# Mutating a helical minibinder against a Planctomycetota zinc ribbon protein

The surface this binder covers combines exposed loops with short helical stretches, offering backbone groups for hydrogen bonding alongside small nonpolar patches. It belongs to a zinc ribbon domain-containing protein from Planctomycetota, and the 81-residue minibinder meets it with its second and third helices.

Target sequence: MGKRKRTVGLIAFLKGSTDPAAGMPGCANFDHHYGGCLLADTCKVQEDQRCGYFERAVLPTAEEIGFTDVVYSAYETQVGIAGNGLLKRGQIRRCPDCGDEVGPRQRFCPKCSRRRRQQSYRRARQKHRLVRNS

Starting binder: SSKRVRRMMREVESMIREVLSSAKSKPIAIWAISLSYQLDYLAKSLKKSDSIVEKSLSHRKNRLSMLFESVEEEKREAARQ

Predicted structure:
Amino acid sequence: MGKRKRTVGLIAFLKGSTDPAAGMPGCANFDHHYGGCLLADTCKVQEDQRCGYFERAVLPTAEEIGFTDVVYSAYETQVGIAGNGLLKRGQIRRCPDCGDEVGPRQRFCPKCSRRRRQQSYRRARQKHRLVRNS
Amino acid sequence: SSKRVRRMMREVESMIREVLSSAKSKPIAIWAISLSYQLDYLAKSLKKSDSIVEKSLSHRKNRLSMLFESVEEEKREAARQ
């Protein structure tokens, strides 16, 4: 039985897993009981439409789990913006830490993104220790 | 109301921070980080009806409760070693 899990489908990424050990949170607004979106009744992504929340808040999770290219490409194709989508809008965003160009939905380059994730762990722990009730 | 939504957001944020500070494994930490990003954007999108936003926050609290159960299991695994 070879390994078949080189990729994740867009809809599987959107829904995530209800098992925390799977490390796939999905969209927090996805309704696991009735399907669709808790904020809008239907999920625009399931309807092959753009969703601002998904683009800004959910897609970055693909970077955390190592499926950036697969998930972004699938989404852009599904909603009809492949090639001129989130990474090629002519909007030149630069990494605040090092100044390298980043994609339209990225805030930091891969190197700085990894570093900031490590800093986020440290800040969360320090805040808990240093700022107990403020 | 707006006050109830803000209180629920603070509760969810607190739960996320607790999971992140207690998590021992990457899968659970990824959940907490992702939920943190998703809470930040929900806060910026509070133009939606308060009742709709409350529904999403309540759902997140349920998912976070399952994360807490997973964190407790991680603690038992660590204590056995």
């Amino acid at each position: 039985m070879g390994k078949r899990k080189r990729t994740v489908g867009l809809i599987a990424f959107l829904k995530g897993s209800t098992d925390p050990a799977a490390g796939m949170p999905g969209c927090a607004n996805f309704d696991h009981h009735y399907g669709g979106c808790l904020l809008a009744d239907t999920c625009k992504v399931q309807e092959d439409q753009r969703c601002g929340y998904f683009e800004r808040a959910v897609l970055p999770t693909a970077e955390e789990i190592g499926f950036t290219d697969v998930v972004y490409s699938a989404y852009e194709t599904q909603v009809g913006i492949a090639g001129n989508g989130l990474l090629k809008r002519g909007q030149i965003r630069r990494c605040p830490d090092c100044g390298d160009e980043v994609g339209p939905r990225q805030r930091f380059c891969p190197k700085c993104s990894r570093r900031r994730r490590q800093q986020s762990y440290r800040r969360a722990r320090q805040k808990h220790r240093l700022v107990r009730n403020s | 109301s707006s006050k109830r939504v803000r209180r629920m957001m603070r509760e969810v944020e607190s739960m996320i921070r607790e999971v992140l500070s207690s998590a021992k494994s990457k899968p659970i930490a990824i959940w907490a980080i992702s939920l943190s990003y998703q809470l930040d954007y929900l806060a910026k999108s509070l133009k939606k009806s308060d009742s709709i936003v409350e529904k999403s926050l309540s759902h997140r609290k349920n998912r976070l409760s399952m994360l807490f159960e997973s964190v407790e299991e991680e603690k038992r695994e660590a204590a056995r070693q």

All structures and binding effects here come from computation, with none measured in a lab. Each trial mutates the running best and is compared with it.

## Trial 1: Q38D

Q38D, in helix 2, greatly reduces predicted binding. The binder's glutamine hydrogen-bonds to the backbone of target G26 and A28 and to Y53, while nestling against C27, A57 and V58. Aspartate trades all this for a salt bridge with target R56, and binder S34 loses its hydrogen bond to target T61. Shorter and unable to donate hydrogen bonds, aspartate probably cannot serve this site.

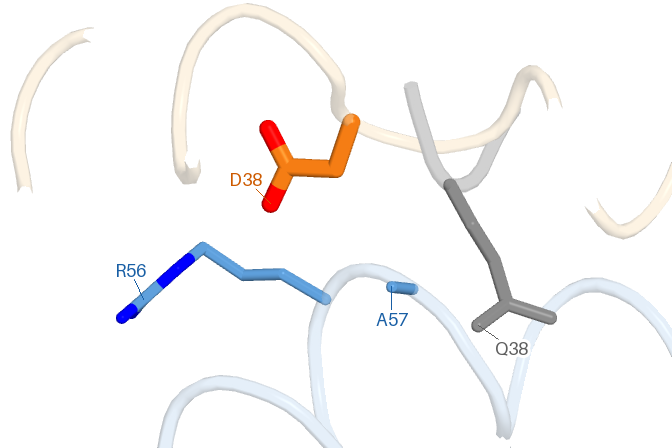
Q38D near target R56 and A57, with the old binder overlaid on the new pose; the old side chain is gray, the new one orange and target residues blue. Throughout, dashed lines are the polar contacts of just the one model drawn; the description keeps to bonds found in a majority of the models.

## Trial 2: K55Q

With K55Q in helix 3, predicted binding is essentially unchanged. Both side chains rest against target L38, so the lysine's charge seems dispensable.

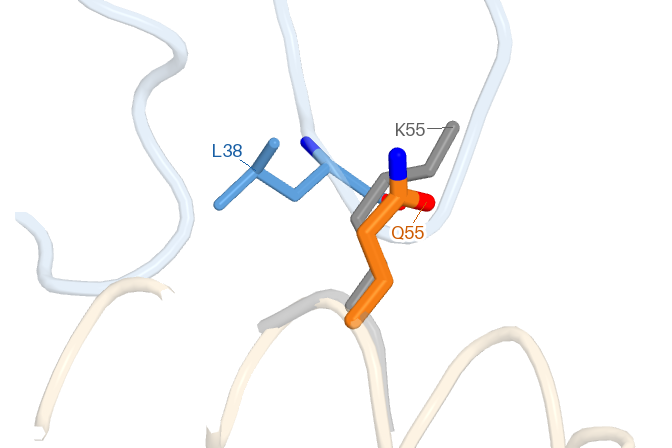
K55Q beside target L38.

## Trial 3: E18Q

E18Q makes no real difference to predicted binding. This position is in helix 1, and neither residue keeps up a contact with the target.

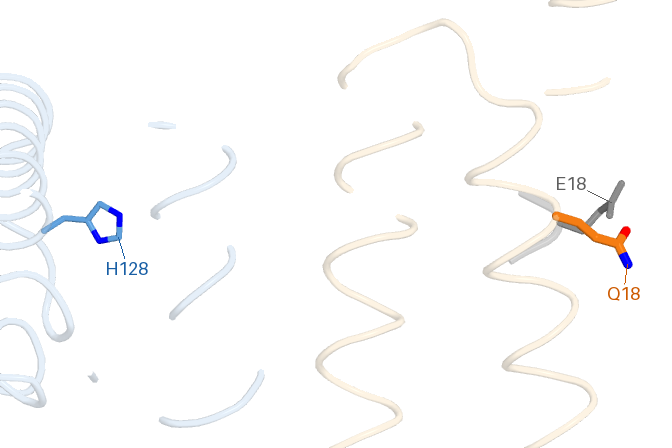
E18Q, with target H128 drawn.

## Trial 4: Q38W

The Q38W variant is a much poorer predicted binder. Tryptophan touches target A28 and Y53 and hydrogen-bonds to N29, but glutamine's bonds to the loop backbone disappear. The binder settles differently, gaining contacts elsewhere while S34 parts from target T61. The ring is probably too bulky to reproduce glutamine's fit.

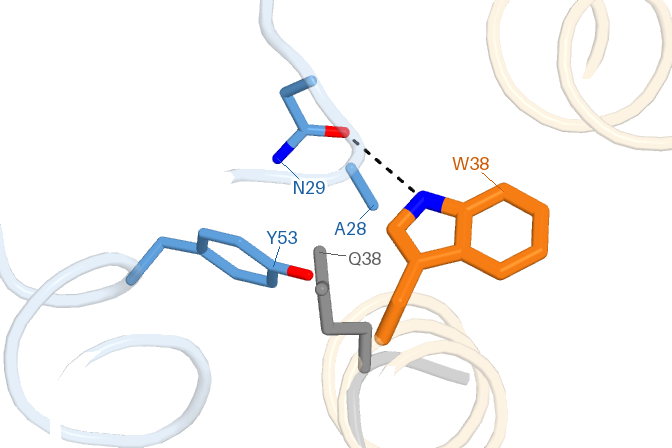
Q38W among target A28, N29 and Y53, with the old binder overlaid on the new pose.

## Trial 5: H59Q

H59Q, in helix 3, improves predicted binding. Histidine hydrogen-bonds to the backbone of target F30 and leans on L38. Glutamine keeps both interactions and also bonds to the backbone of A28, as the binder moves somewhat. Its flexible amide can both donate and accept, which plausibly suits this loop. H59Q is carried forward.

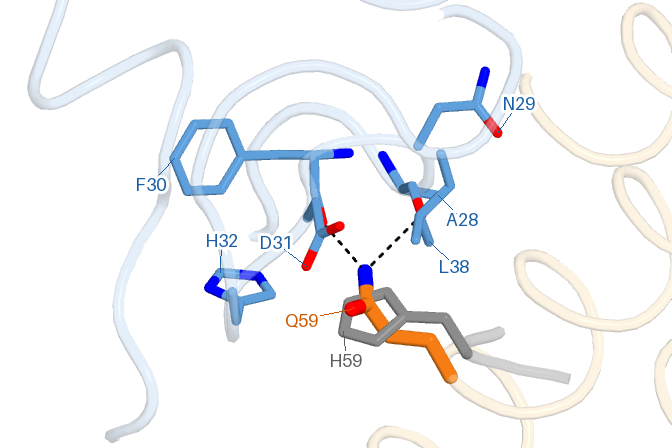
H59Q beside target A28 through H32 and L38.

## Trial 6: I30L

Predicted binding is reduced by I30L. In helix 2, isoleucine lies against target E64 and I65, whereas leucine reaches only E64. Binder W31 picks up target T18, but S34 loses its bond to T61. Since the two side chains are isomers, shape is the likely issue.

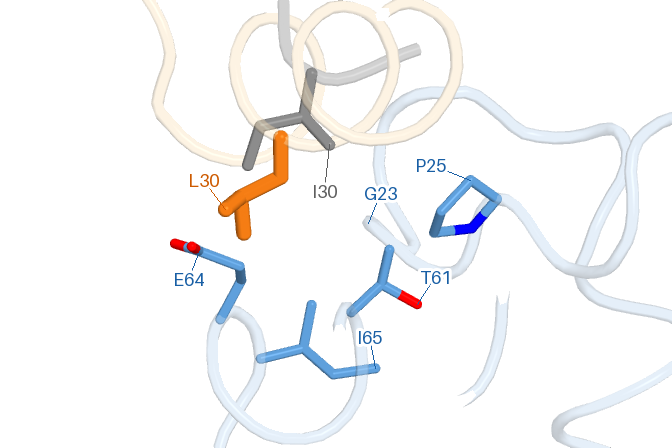
I30L near target G23, P25, T61, E64 and I65.

## Trial 7: P27Y, S56T and S70W

Together, P27Y, S56T and S70W give a far poorer predicted binder. Y27 keeps proline's contact with target A21 and adds G23, while W70 stays on target P20. T56 retains the hydrogen bond to target N29 and adds the A28 backbone, L38 and L39. These contacts do not explain the drop, and no single mutation can be blamed.

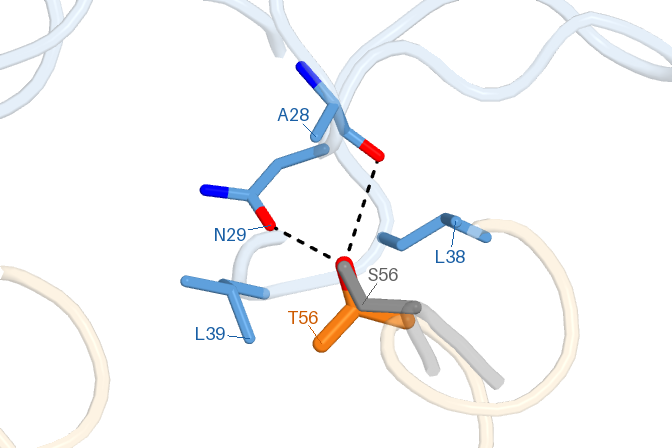
S56T among target A28, N29, L38 and L39.

## Trial 8: R63M

R63M yields a better predicted binder. In the running best, this helix 3 arginine hydrogen-bonds to target H32, while methionine only grazes P25 and A28. The contacts alone do not account for the gain, though an uncharged chain may be easier to accommodate beside those nonpolar residues. R63M joins the running best.

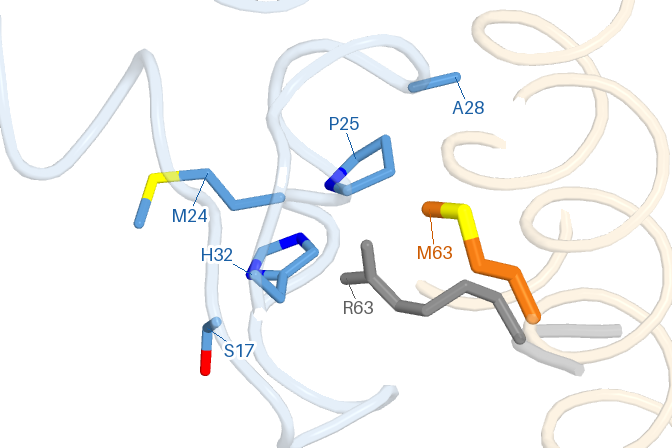
R63M near target S17, M24, P25, A28 and H32.

## Trial 9: I30T, Q59E and M66Y

Combining I30T, Q59E and M66Y sharply reduces predicted binding. The smaller T30 only skims target E64, I65 and G23. E59 still meets target L38 but loses the A28 and F30 backbone bonds, perhaps because a carboxylate cannot donate. Y66 brushes target P20, where methionine had no lasting contact. Either loss could matter, but their effects cannot be separated here.

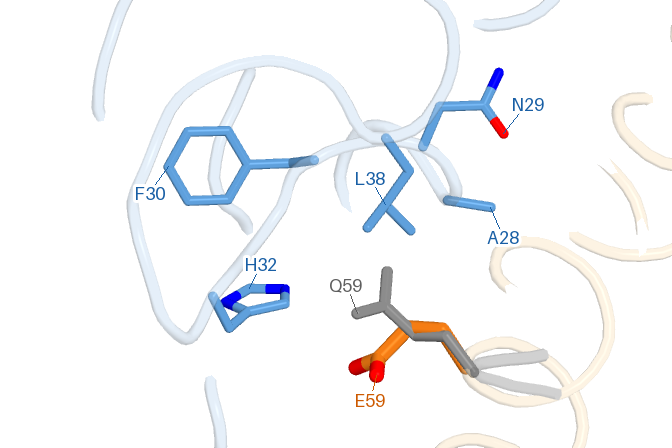
Q59E beside target A28, N29, F30, H32 and L38.

## Trial 10: I30Y, Q38L and L67W

With I30Y, Q38L and L67W, predicted binding is drastically reduced. The variant cannot be placed reliably on the target, so its contacts are unknown. Previously, I30 met target E64 and I65, L67 met target P20, and Q38 bonded to the loop backbone. Losing that amide is a plausible cause, but the larger rings could also contribute.

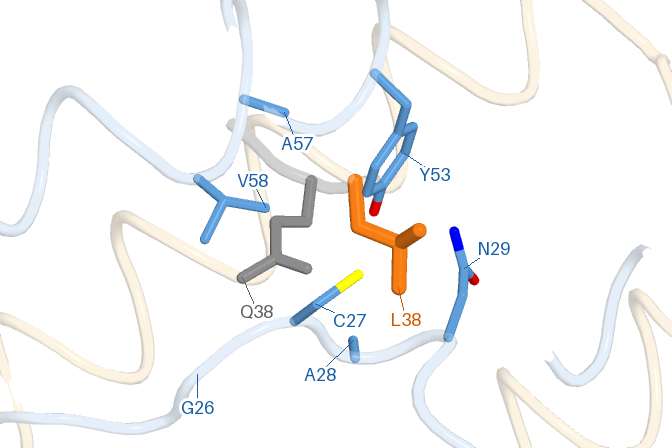
Q38L overlaid on the earlier design's pose, near target G26 through N29, Y53, A57 and V58.

## Trial 11: K48R

K48R leaves predicted binding about level. This loop lysine just reaches target L39, and arginine makes no persistent contact. Binder Q38 also slips off target C27, at no apparent cost.

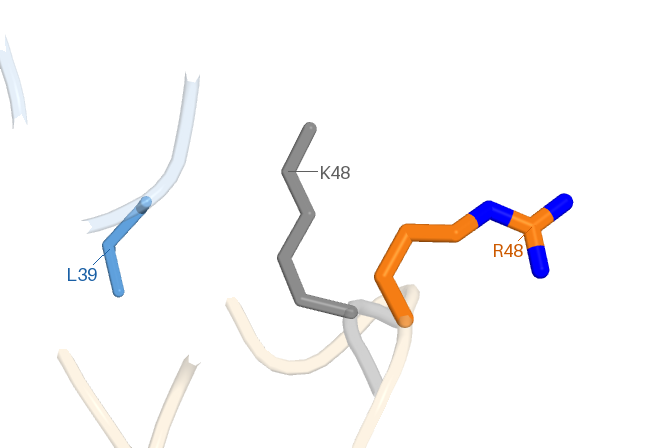
K48R near target L39.

## Trial 12: Q59L

Q59L makes a far poorer predicted binder. Leucine preserves the contact with target L38 but cannot hydrogen-bond to the A28 and F30 backbone. As a lone mutation, it supports the inference that those bonds are what make glutamine valuable here.

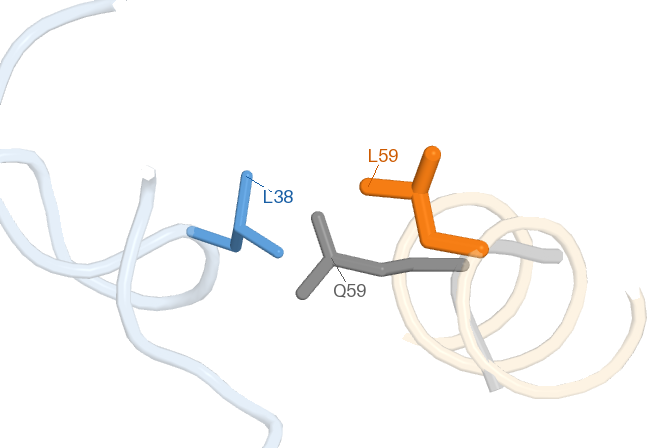
Q59L beside target L38, with the old binder overlaid on the new pose.

## Trial 13: V53I

Predicted binding holds steady with V53I. Either helix 3 side chain only brushes target L39, so the extra carbon appears to add little.

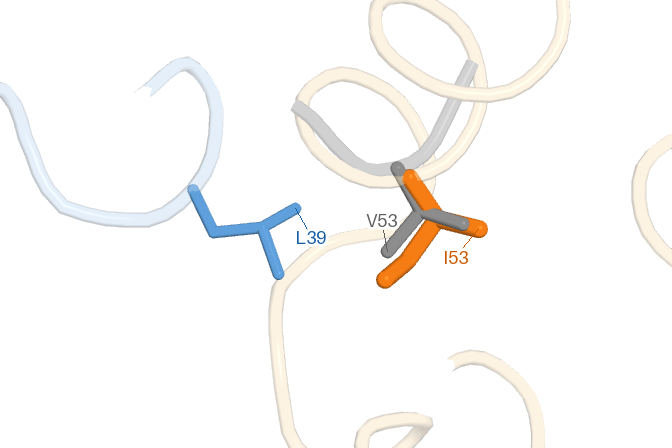
V53I near target L39.

## Trial 14: W31Y, Y37R and I52T

Predicted binding is improved by W31Y, Y37R and I52T together. Y31 still covers target G23, M24 and P25 but gives up tryptophan's packing and backbone bond at P20. R37 keeps tyrosine's contacts with target A57 and P60, adding a hydrogen bond to T61 and a salt bridge with E64. T52 touches target L39 as isoleucine did. Elsewhere, binder L35 gains target P25 and Q38 loses target C27.

Arginine's long stem and charged tip offer an appealing explanation, but no variant isolates it. All three mutations are carried forward.

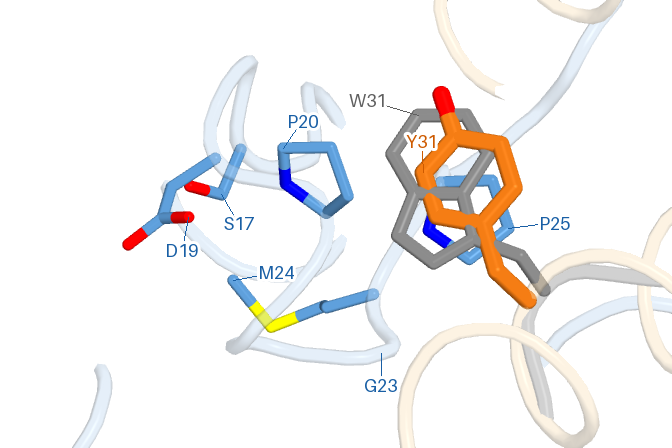
W31Y near target S17, D19, P20, G23, M24 and P25.

## Trial 15: K55R

K55R is neutral for predicted binding. Lysine and arginine both make only glancing contact with target L38, consistent with the tolerance seen for glutamine.

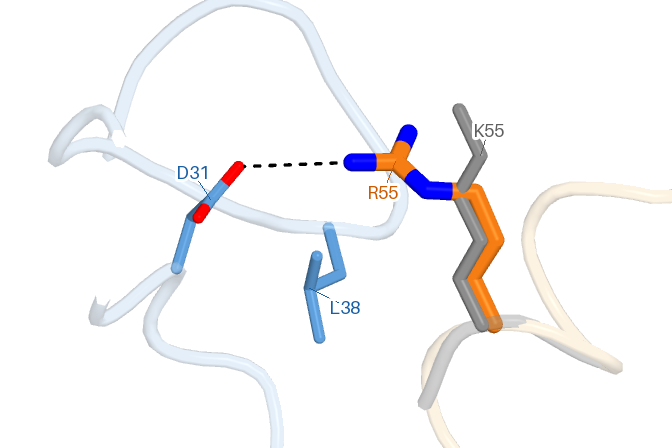
K55R near target D31 and L38.

## Trial 16: S65N

After S65N, predicted binding is much the same. Neither residue engages the target from this spot on helix 3. New contacts from binder S34 to target T61 and binder M63 to target A28 bring no clear benefit.

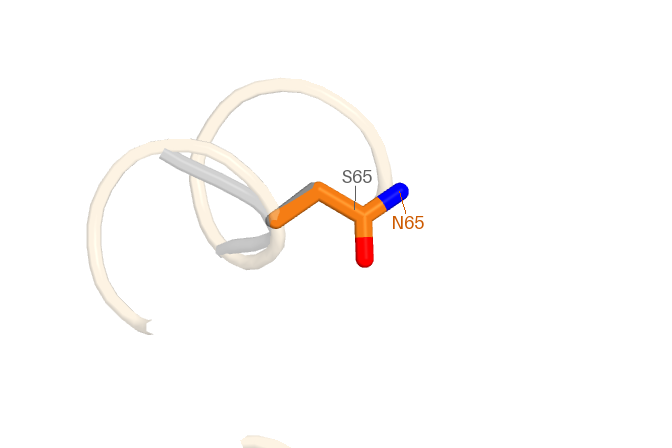
S65N, with no target residue close enough to draw.

## The resulting design

The overall best is the trial 14 design, carrying W31Y, Y37R, I52T, H59Q and R63M. It is a much better predicted binder than the start, with a confidently modelled interface.

Final binder: SSKRVRRMMREVESMIREVLSSAKSKPIAIYAISLSRQLDYLAKSLKKSDSTVEKSLSQRKNMLSMLFESVEEEKREAARQ

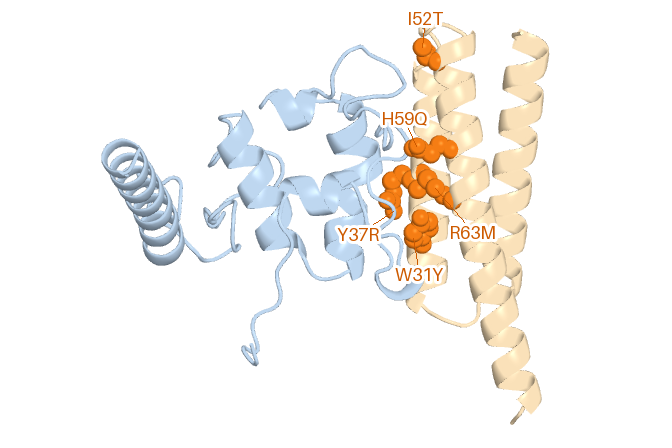
The final complex, with the target pale blue, the binder pale orange and the mutated side chains as orange spheres.

## What this target wants from a binder

Above all, the predictions favor glutamines at binder positions 38 and 59, hydrogen-bonding to the target's loop backbone at G26, A28 and F30. Binder S56 and R60 accompany them with bonds to target N29, and S34 bonds to target T61.

Around that polar center, the predictions favor isoleucine at binder position 30 against target E64 and I65, and methionine over arginine at 63 beside target P25. Binder Y31, R37 and T52 are favored as a set, with R37 pairing with target E64. Binder positions 18, 48, 53, 55 and 65 tolerate the conservative changes tried.

The models argue against aspartate or tryptophan at 38, and leucine at 30 or 59. Also avoid choosing mutations just for added contacts: here, preserving the bonds to the target's backbone appears to matter more.